Engineer: A tryptophan sits among the helical residues of the site on our target, the sulfur relay protein TusB/DsrH from Pseudoteredinibacter isoporae.

The target sequence is MSSLHILNTANSEPWQSCQTLCQAGDAIVFYADGVALTLQEERLRDLIDKGVKCYALQDDCLARGLSPKPDLLELIDYDIWVSLSTQYKNSPNWS

The starting 72-residue minibinder is SDDDEEKEEKMRKGLRYLFKYKDKLKEDGNEELAEEVKKLIELAKKDPKEALEMAKEIGREMLIIILSPILN

Computed backbone of the complex, before any changes:
Amino acid sequence: MSSLHILNTANSEPWQSCQTLCQAGDAIVFYADGVALTLQEERLRDLIDKGVKCYALQDDCLARGLSPKPDLLELIDYDIWVSLSTQYKNSPNWS
Amino acid sequence: SDDDEEKEEKMRKGLRYLFKYKDKLKEDGNEELAEEVKKLIELAKKDPKEALEMAKEIGREMLIIILSPILN
């Protein structure tokens, strides 16, 4: 069963655990302080190669002056996030 | 007051997202969970703190994420 992983902090341990447990078909949403993780472009590319889709809340990126590359992730708002979340049975929160 | 207006706006946004979640569940064929979210919407209008507890019992993280700003 595919999972929609949620990261709201930039702490390294939860991020490393999330990366390890993600499987092809999973997705990740970065929001709040977690959007800082989108700066780790090599890690995002590893996840893409693994078959994981990445999303970040646009407003949280803007608030922190971040402009993630569109080939690495899709910027979303809450309306898109709500729609995504119904497609996954599990949404683990890594903090 | 300004504080009351902010709370009302947070409530309106939260209810809109709960309705969207419910409608999407129904579209996806998850009628049972959609009914639980319908009950959650009615509770949130009356008692947002109890609604948060109900959301935890339902066990869908998105419901907690939608409701938490209403209480802050």

How do they meet?

Analyst: All structures and binding effects here are computed, not measured. The tryptophan is the target's W81, flanked by Y78, D79, V82, S83, S85 and T86, with I6 on a strand and Y31, S91 and N93 in loops. The binder's helix 1 runs along the stretch from Y78 to T86, while its helix 4 covers W81 and reaches I6 and N93.

Engineer: Does the binder variant K24L/S68E improve predicted binding?

Analyst: Yes, and it becomes the parent sequence, the best so far, on which further mutations are made. L24 adds the target's S83 to lysine's contact with T86, while position 68 still has no stable partner. Binder K20 gains a hydrogen bond to the target's D79 backbone, and binder D28 loses one to T86. Leucine may fit more snugly, but neither mutation is tested alone.

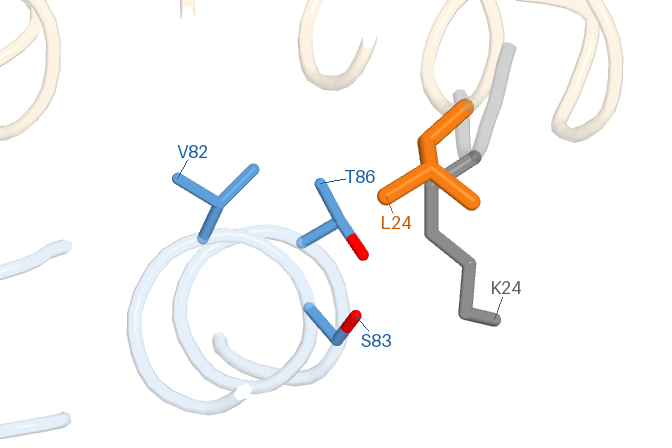
K24L beside target V82, S83 and T86, with the old side chain gray, the new one orange and the target's residues blue. Each close-up shows one of several predicted models, with close polar atoms joined by dashes; a bond that most other predictions lack is treated as absent in the text.

Engineer: Is D28T/E61D predicted to be the better binder?

Analyst: No, far worse. Position 28 gives up only a faint touch on the target's T86. E61 lies against target I6, S91 and N93 and hydrogen-bonds to N93, whereas D61 just grazes the last two. Aspartate, one carbon shorter, may not reach, though the two effects are inseparable.

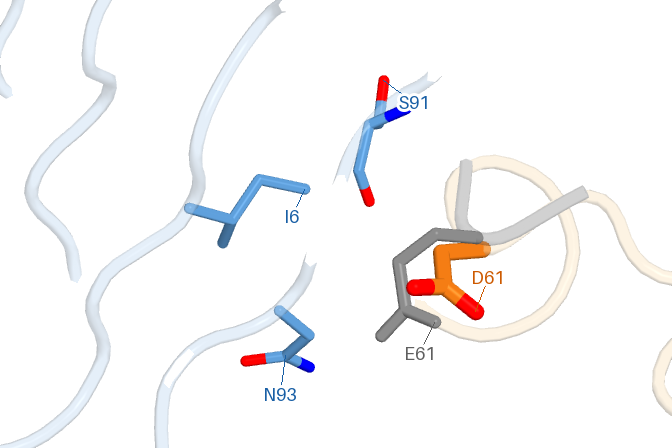
E61D with target I6, S91 and N93.

Engineer: Does K20H make this a weaker binder?

Analyst: Yes, weaker in the prediction. K20 forms a salt bridge and a backbone hydrogen bond with the target's D79. Histidine keeps contact with D79 and V82 but makes neither bond, and its stiff ring may fit less well than a flexible chain.

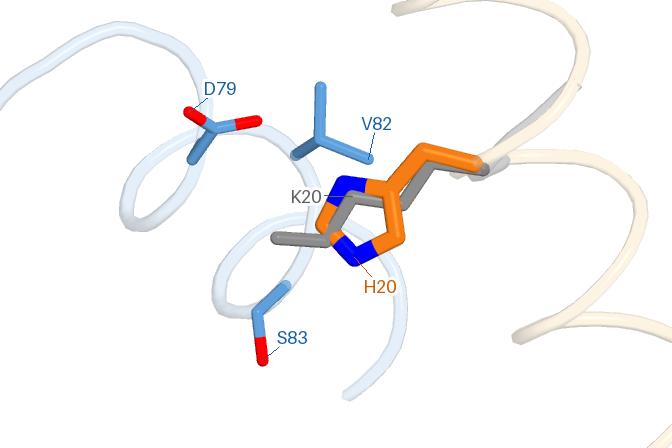
K20H with target D79, V82 and S83.

Engineer: Would Y21F/D28Y damage the interface?

Analyst: Yes, predicted binding suffers badly. F21 rests on the target's V82 and T86 as tyrosine does, and Y28 makes fuller contact with T86 than aspartate. The contacts don't explain the drop.

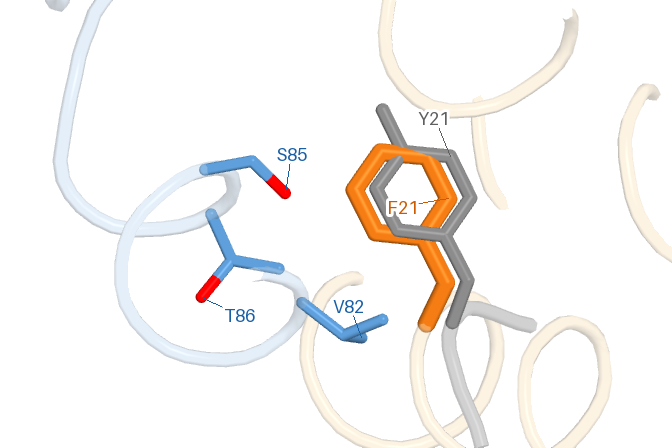
Y21F with target V82, S85 and T86.

Engineer: Does L25R lose affinity?

Analyst: No, it gains a great deal of predicted affinity and becomes the parent sequence. L25 has no lasting contact, whereas R25 reaches the target's T86. Binder Y17 also picks up target D79, and binder E68 hydrogen-bonds to target Y31. Arginine's long stem can plausibly cover the threonine while its charged tip stays in water.

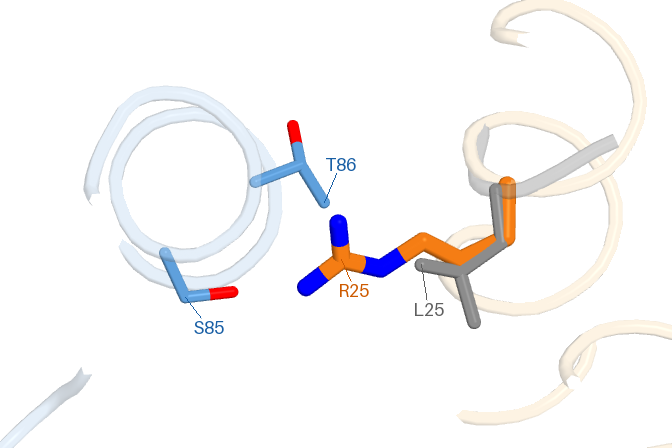
L25R with target S85 and T86.

Engineer: Is R25V/D28E an improvement?

Analyst: No, a predicted regression. Valine still touches the target's T86, and E28 turns a glancing contact with it into a hydrogen bond. Losing arginine may outweigh that bond, or the glutamate may carry its own cost.

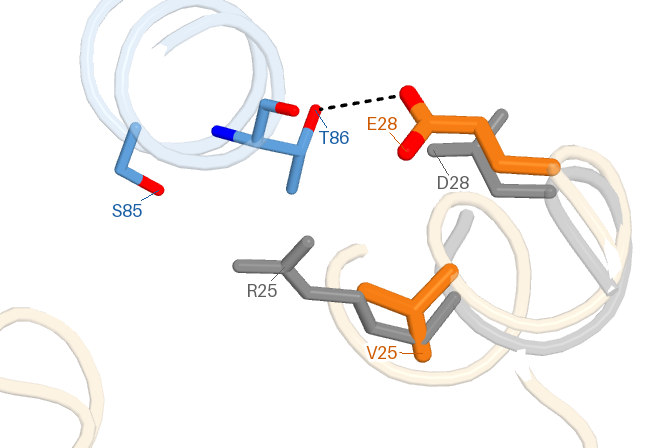
R25V/D28E with target S85 and T86.

Engineer: Is L24D/R25H predicted to bind better?

Analyst: No, much worse. L24's packing against target V82, S83 and T86 gives way to a hydrogen bond with S83. H25 keeps T86 and bonds to target S85, but binder K20 loses both bonds to D79. The new polar contacts apparently cannot repay the losses, and an aspartate near the acidic D79 may be unwelcome.

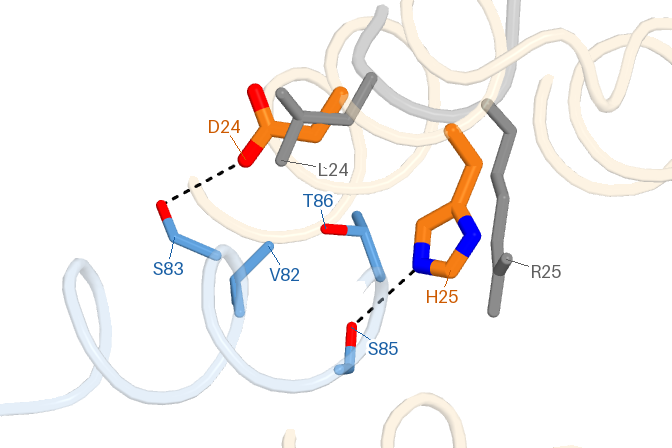
L24D/R25H with target V82, S83, S85 and T86.

Engineer: Does R25A/E61I weaken the binder?

Analyst: Yes, the modelled binding is far weaker. Alanine falls short of the target's T86. I61 touches target I6 and S91 but loses N93, and has no polar side chain to bond with it. Either loss could matter.

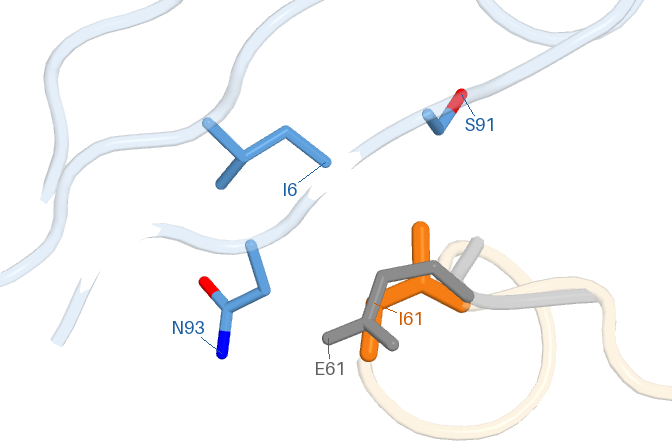
E61I with target I6, S91 and N93.

Engineer: Does Y17E harm the interface?

Analyst: Yes, predicted binding suffers severely. Y17 lies against the target's Y78 and D79, and with glutamate there is no reliable placement of the binder. Removing a broad ring and setting a negative charge beside D79 probably both hurt.

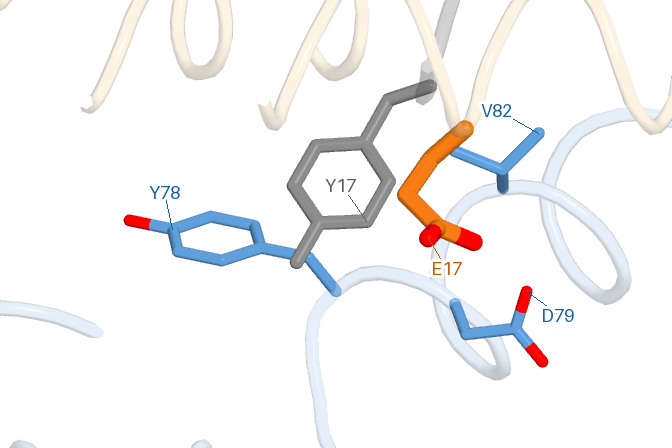
Y17E with target Y78, D79 and V82.

Engineer: Does K20E cost affinity?

Analyst: Yes, a large predicted loss, and again the binding arrangement is uncertain. Lysine pairs with the target's D79, so reversing the charge likely turns attraction into repulsion.

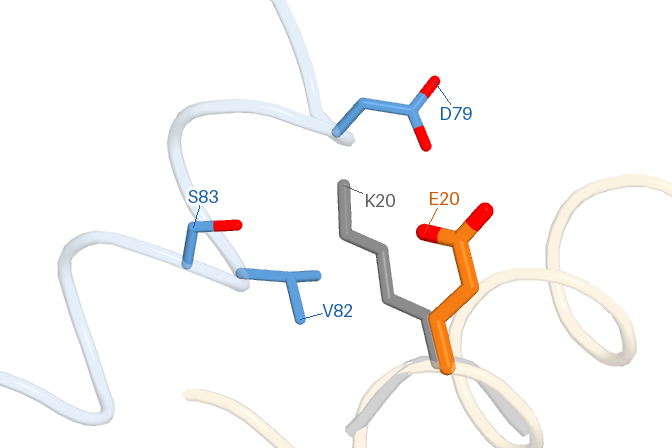
K20E, laid onto the parent's pose, with target D79, V82 and S83.

Engineer: Does I65F improve binding?

Analyst: No, it is a predicted step back. I65 sits against target I6, Y78 and W81. F65 contacts I6, Y31, W81 and N93, with a backbone hydrogen bond to Y78. However, binder E61 loses N93 and bonds to the target's S91 backbone instead, suggesting that the larger ring crowds its neighbour.

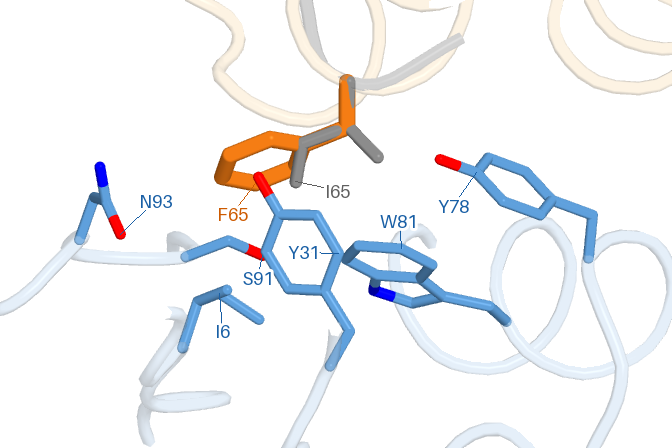
I65F with target I6, Y31, Y78, W81, S91 and N93.

Engineer: Is E61K predicted to be better?

Analyst: No, far worse. Lysine touches the target's N93 without the hydrogen bond and loses S91, while binder E68 loses its bond to Y31. Lysine has ample length, so this spot seems to need glutamate's hydrogen-bond-accepting tip as well as its reach.

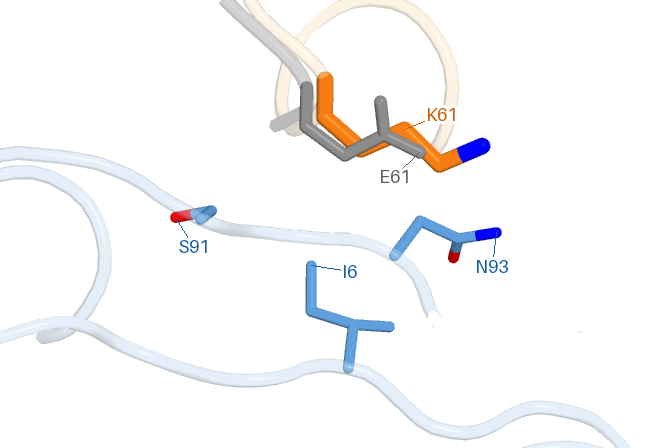
E61K with target I6, S91 and N93.

Engineer: Is Y17H/Y21Q a weaker binder?

Analyst: Yes, it is expected to be much weaker, with no trustworthy pose. In the parent sequence, Y17 covers target Y78 and D79, and Y21 covers V82 and T86. Smaller, more polar replacements probably leave too little packing surface.

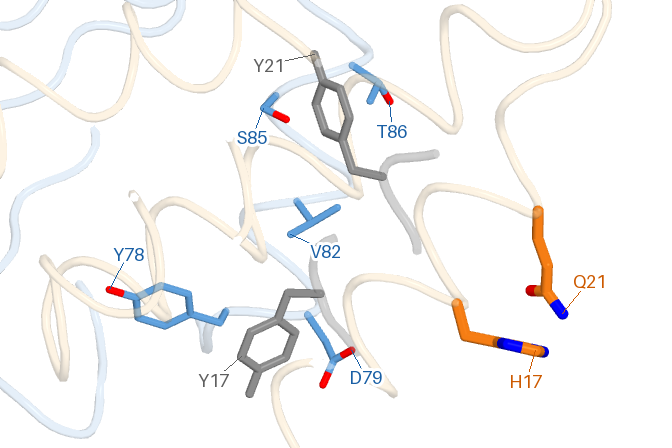
Y17H/Y21Q, laid onto the parent's pose, with target Y78, D79, V82, S85 and T86.

Engineer: Would P69F damage the interface?

Analyst: No, it benefits predicted binding and becomes the parent sequence. Proline only brushes the target's Y78, while phenylalanine settles against it. Ring-to-ring contact plausibly outweighs binder I65 losing target I6 and Y78, and binder I66 losing V82.

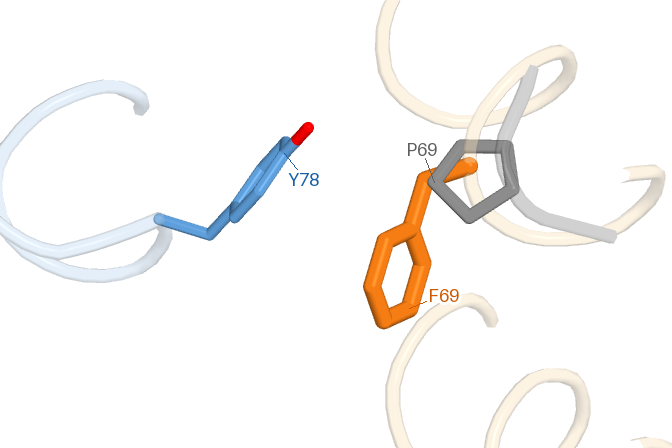
P69F with target Y78.

Engineer: Does I65L lose affinity?

Analyst: No, predicted affinity is about the same, so the parent sequence stays. Leucine keeps isoleucine's contact with the target's W81 and adds Y31. Either aliphatic side chain of this size seems to suit the tryptophan.

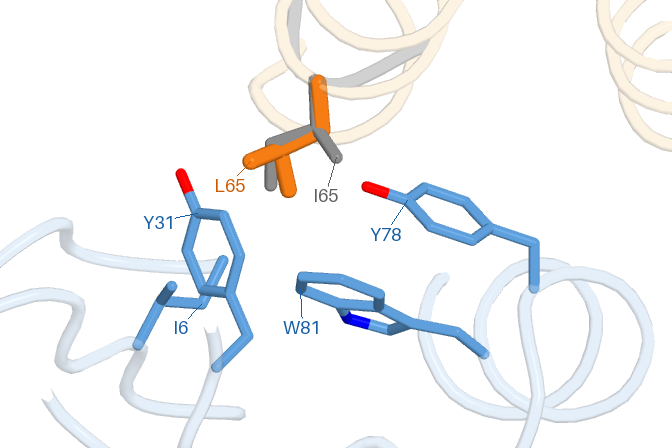
I65L with target I6, Y31, Y78 and W81.

Engineer: Does Y17K/R25I represent an improvement?

Analyst: No, a large predicted regression, with no dependable pose. The parent's contacts from Y17 to target Y78 and D79, and from R25 to T86, can no longer be assumed. Every design lacking Y17 fares this way, which suggests the ring matters, though R25I may contribute.

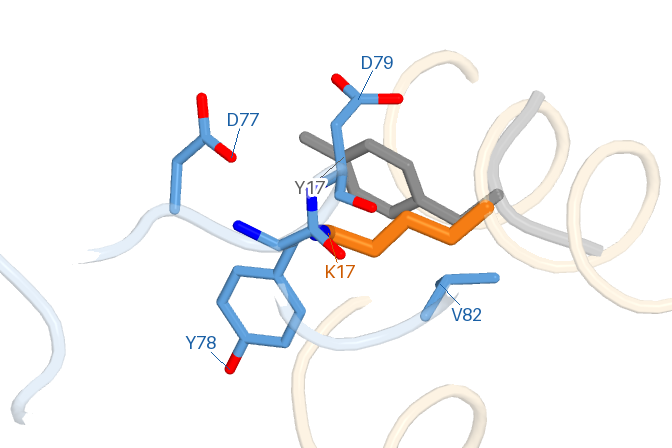
Y17K, laid onto the parent's pose, with target D77, Y78, D79 and V82.

Engineer: Is K20L predicted to be the better binder?

Analyst: No, comparable, and it isn't carried forward. Leucine gives up the salt bridge and the hydrogen bonds to target D79 and S83, yet rests against D79 and V82. The salt bridge therefore looks dispensable, with nonpolar packing perhaps compensating in a way histidine's doesn't.

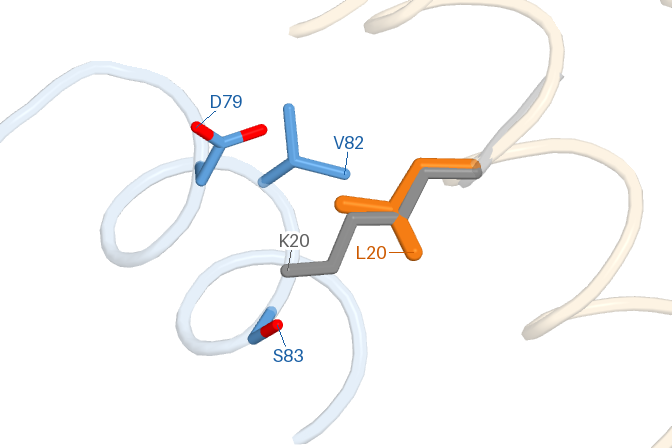
K20L with target D79, V82 and S83.

Engineer: Does R25M/F69L make it weaker?

Analyst: Yes, weaker as modelled. M25 still meets the target's T86 and L69 still meets Y78, so the contacts offer no clear reason. The lost charge or the lost ring could be responsible.

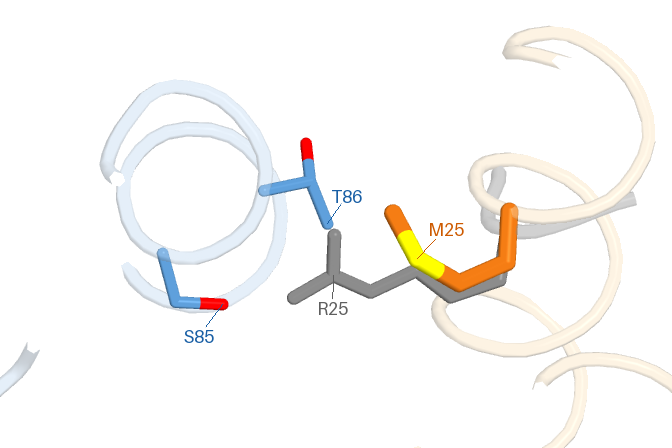
R25M with target S85 and T86.

Engineer: Does R25F/M62Y hurt the interface?

Analyst: Yes, predicted binding falls sharply. F25 keeps the target's T86. M62 lies across target W81, V82 and S85, while Y62 loses S85 and hydrogen-bonds to the Y78 backbone. Binder K20 also loses its bond to S83, and Y21 leaves T86. The rigid rings may disturb the fit, but neither can be blamed alone.

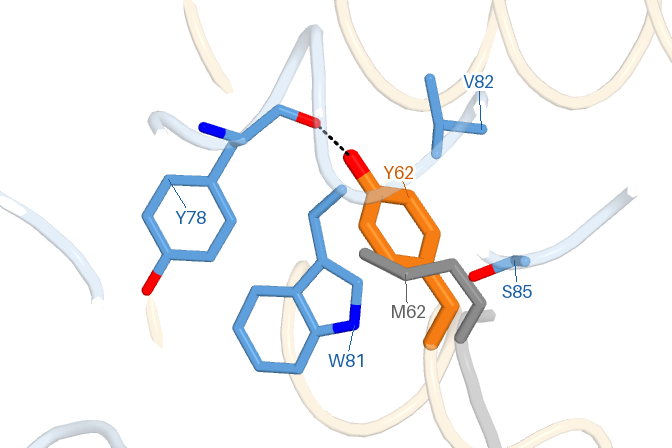
M62Y with target Y78, W81, V82 and S85.

Engineer: Which design comes out best overall?

Analyst: The one carrying K24L/L25R/S68E/P69F, predicted to bind far better than the start, with a confidently modelled interface.

Its sequence is SDDDEEKEEKMRKGLRYLFKYKDLRKEDGNEELAEEVKKLIELAKKDPKEALEMAKEIGREMLIIILEFILN

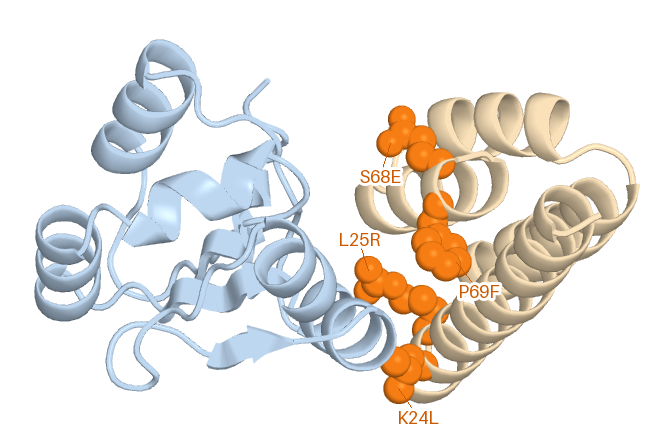
The whole final complex, with the target pale blue, the binder pale orange and side chains that differ from the start as orange spheres.

Engineer: What does this target want from a binder?

Analyst: On binder helix 1, the predictions favor tyrosine at 17 against target Y78 and D79, lysine or leucine at 20 over D79 and V82, and arginine at 25 on T86. On helix 4, they favor glutamate at 61 for target N93, isoleucine or leucine at 65 on W81, and phenylalanine at 69 on Y78. Binder Y21, L24 and M62 complete the cover from W81 to T86, though the evidence for them comes only from paired mutations.

The predictions disfavor acidic side chains near the target's D79, histidine at binder position 20, phenylalanine at 65, and giving up Y17, R25 or E61. Extra hydrogen bonds or contacts are no guarantee of a predicted gain, especially when neighbouring residues lose theirs.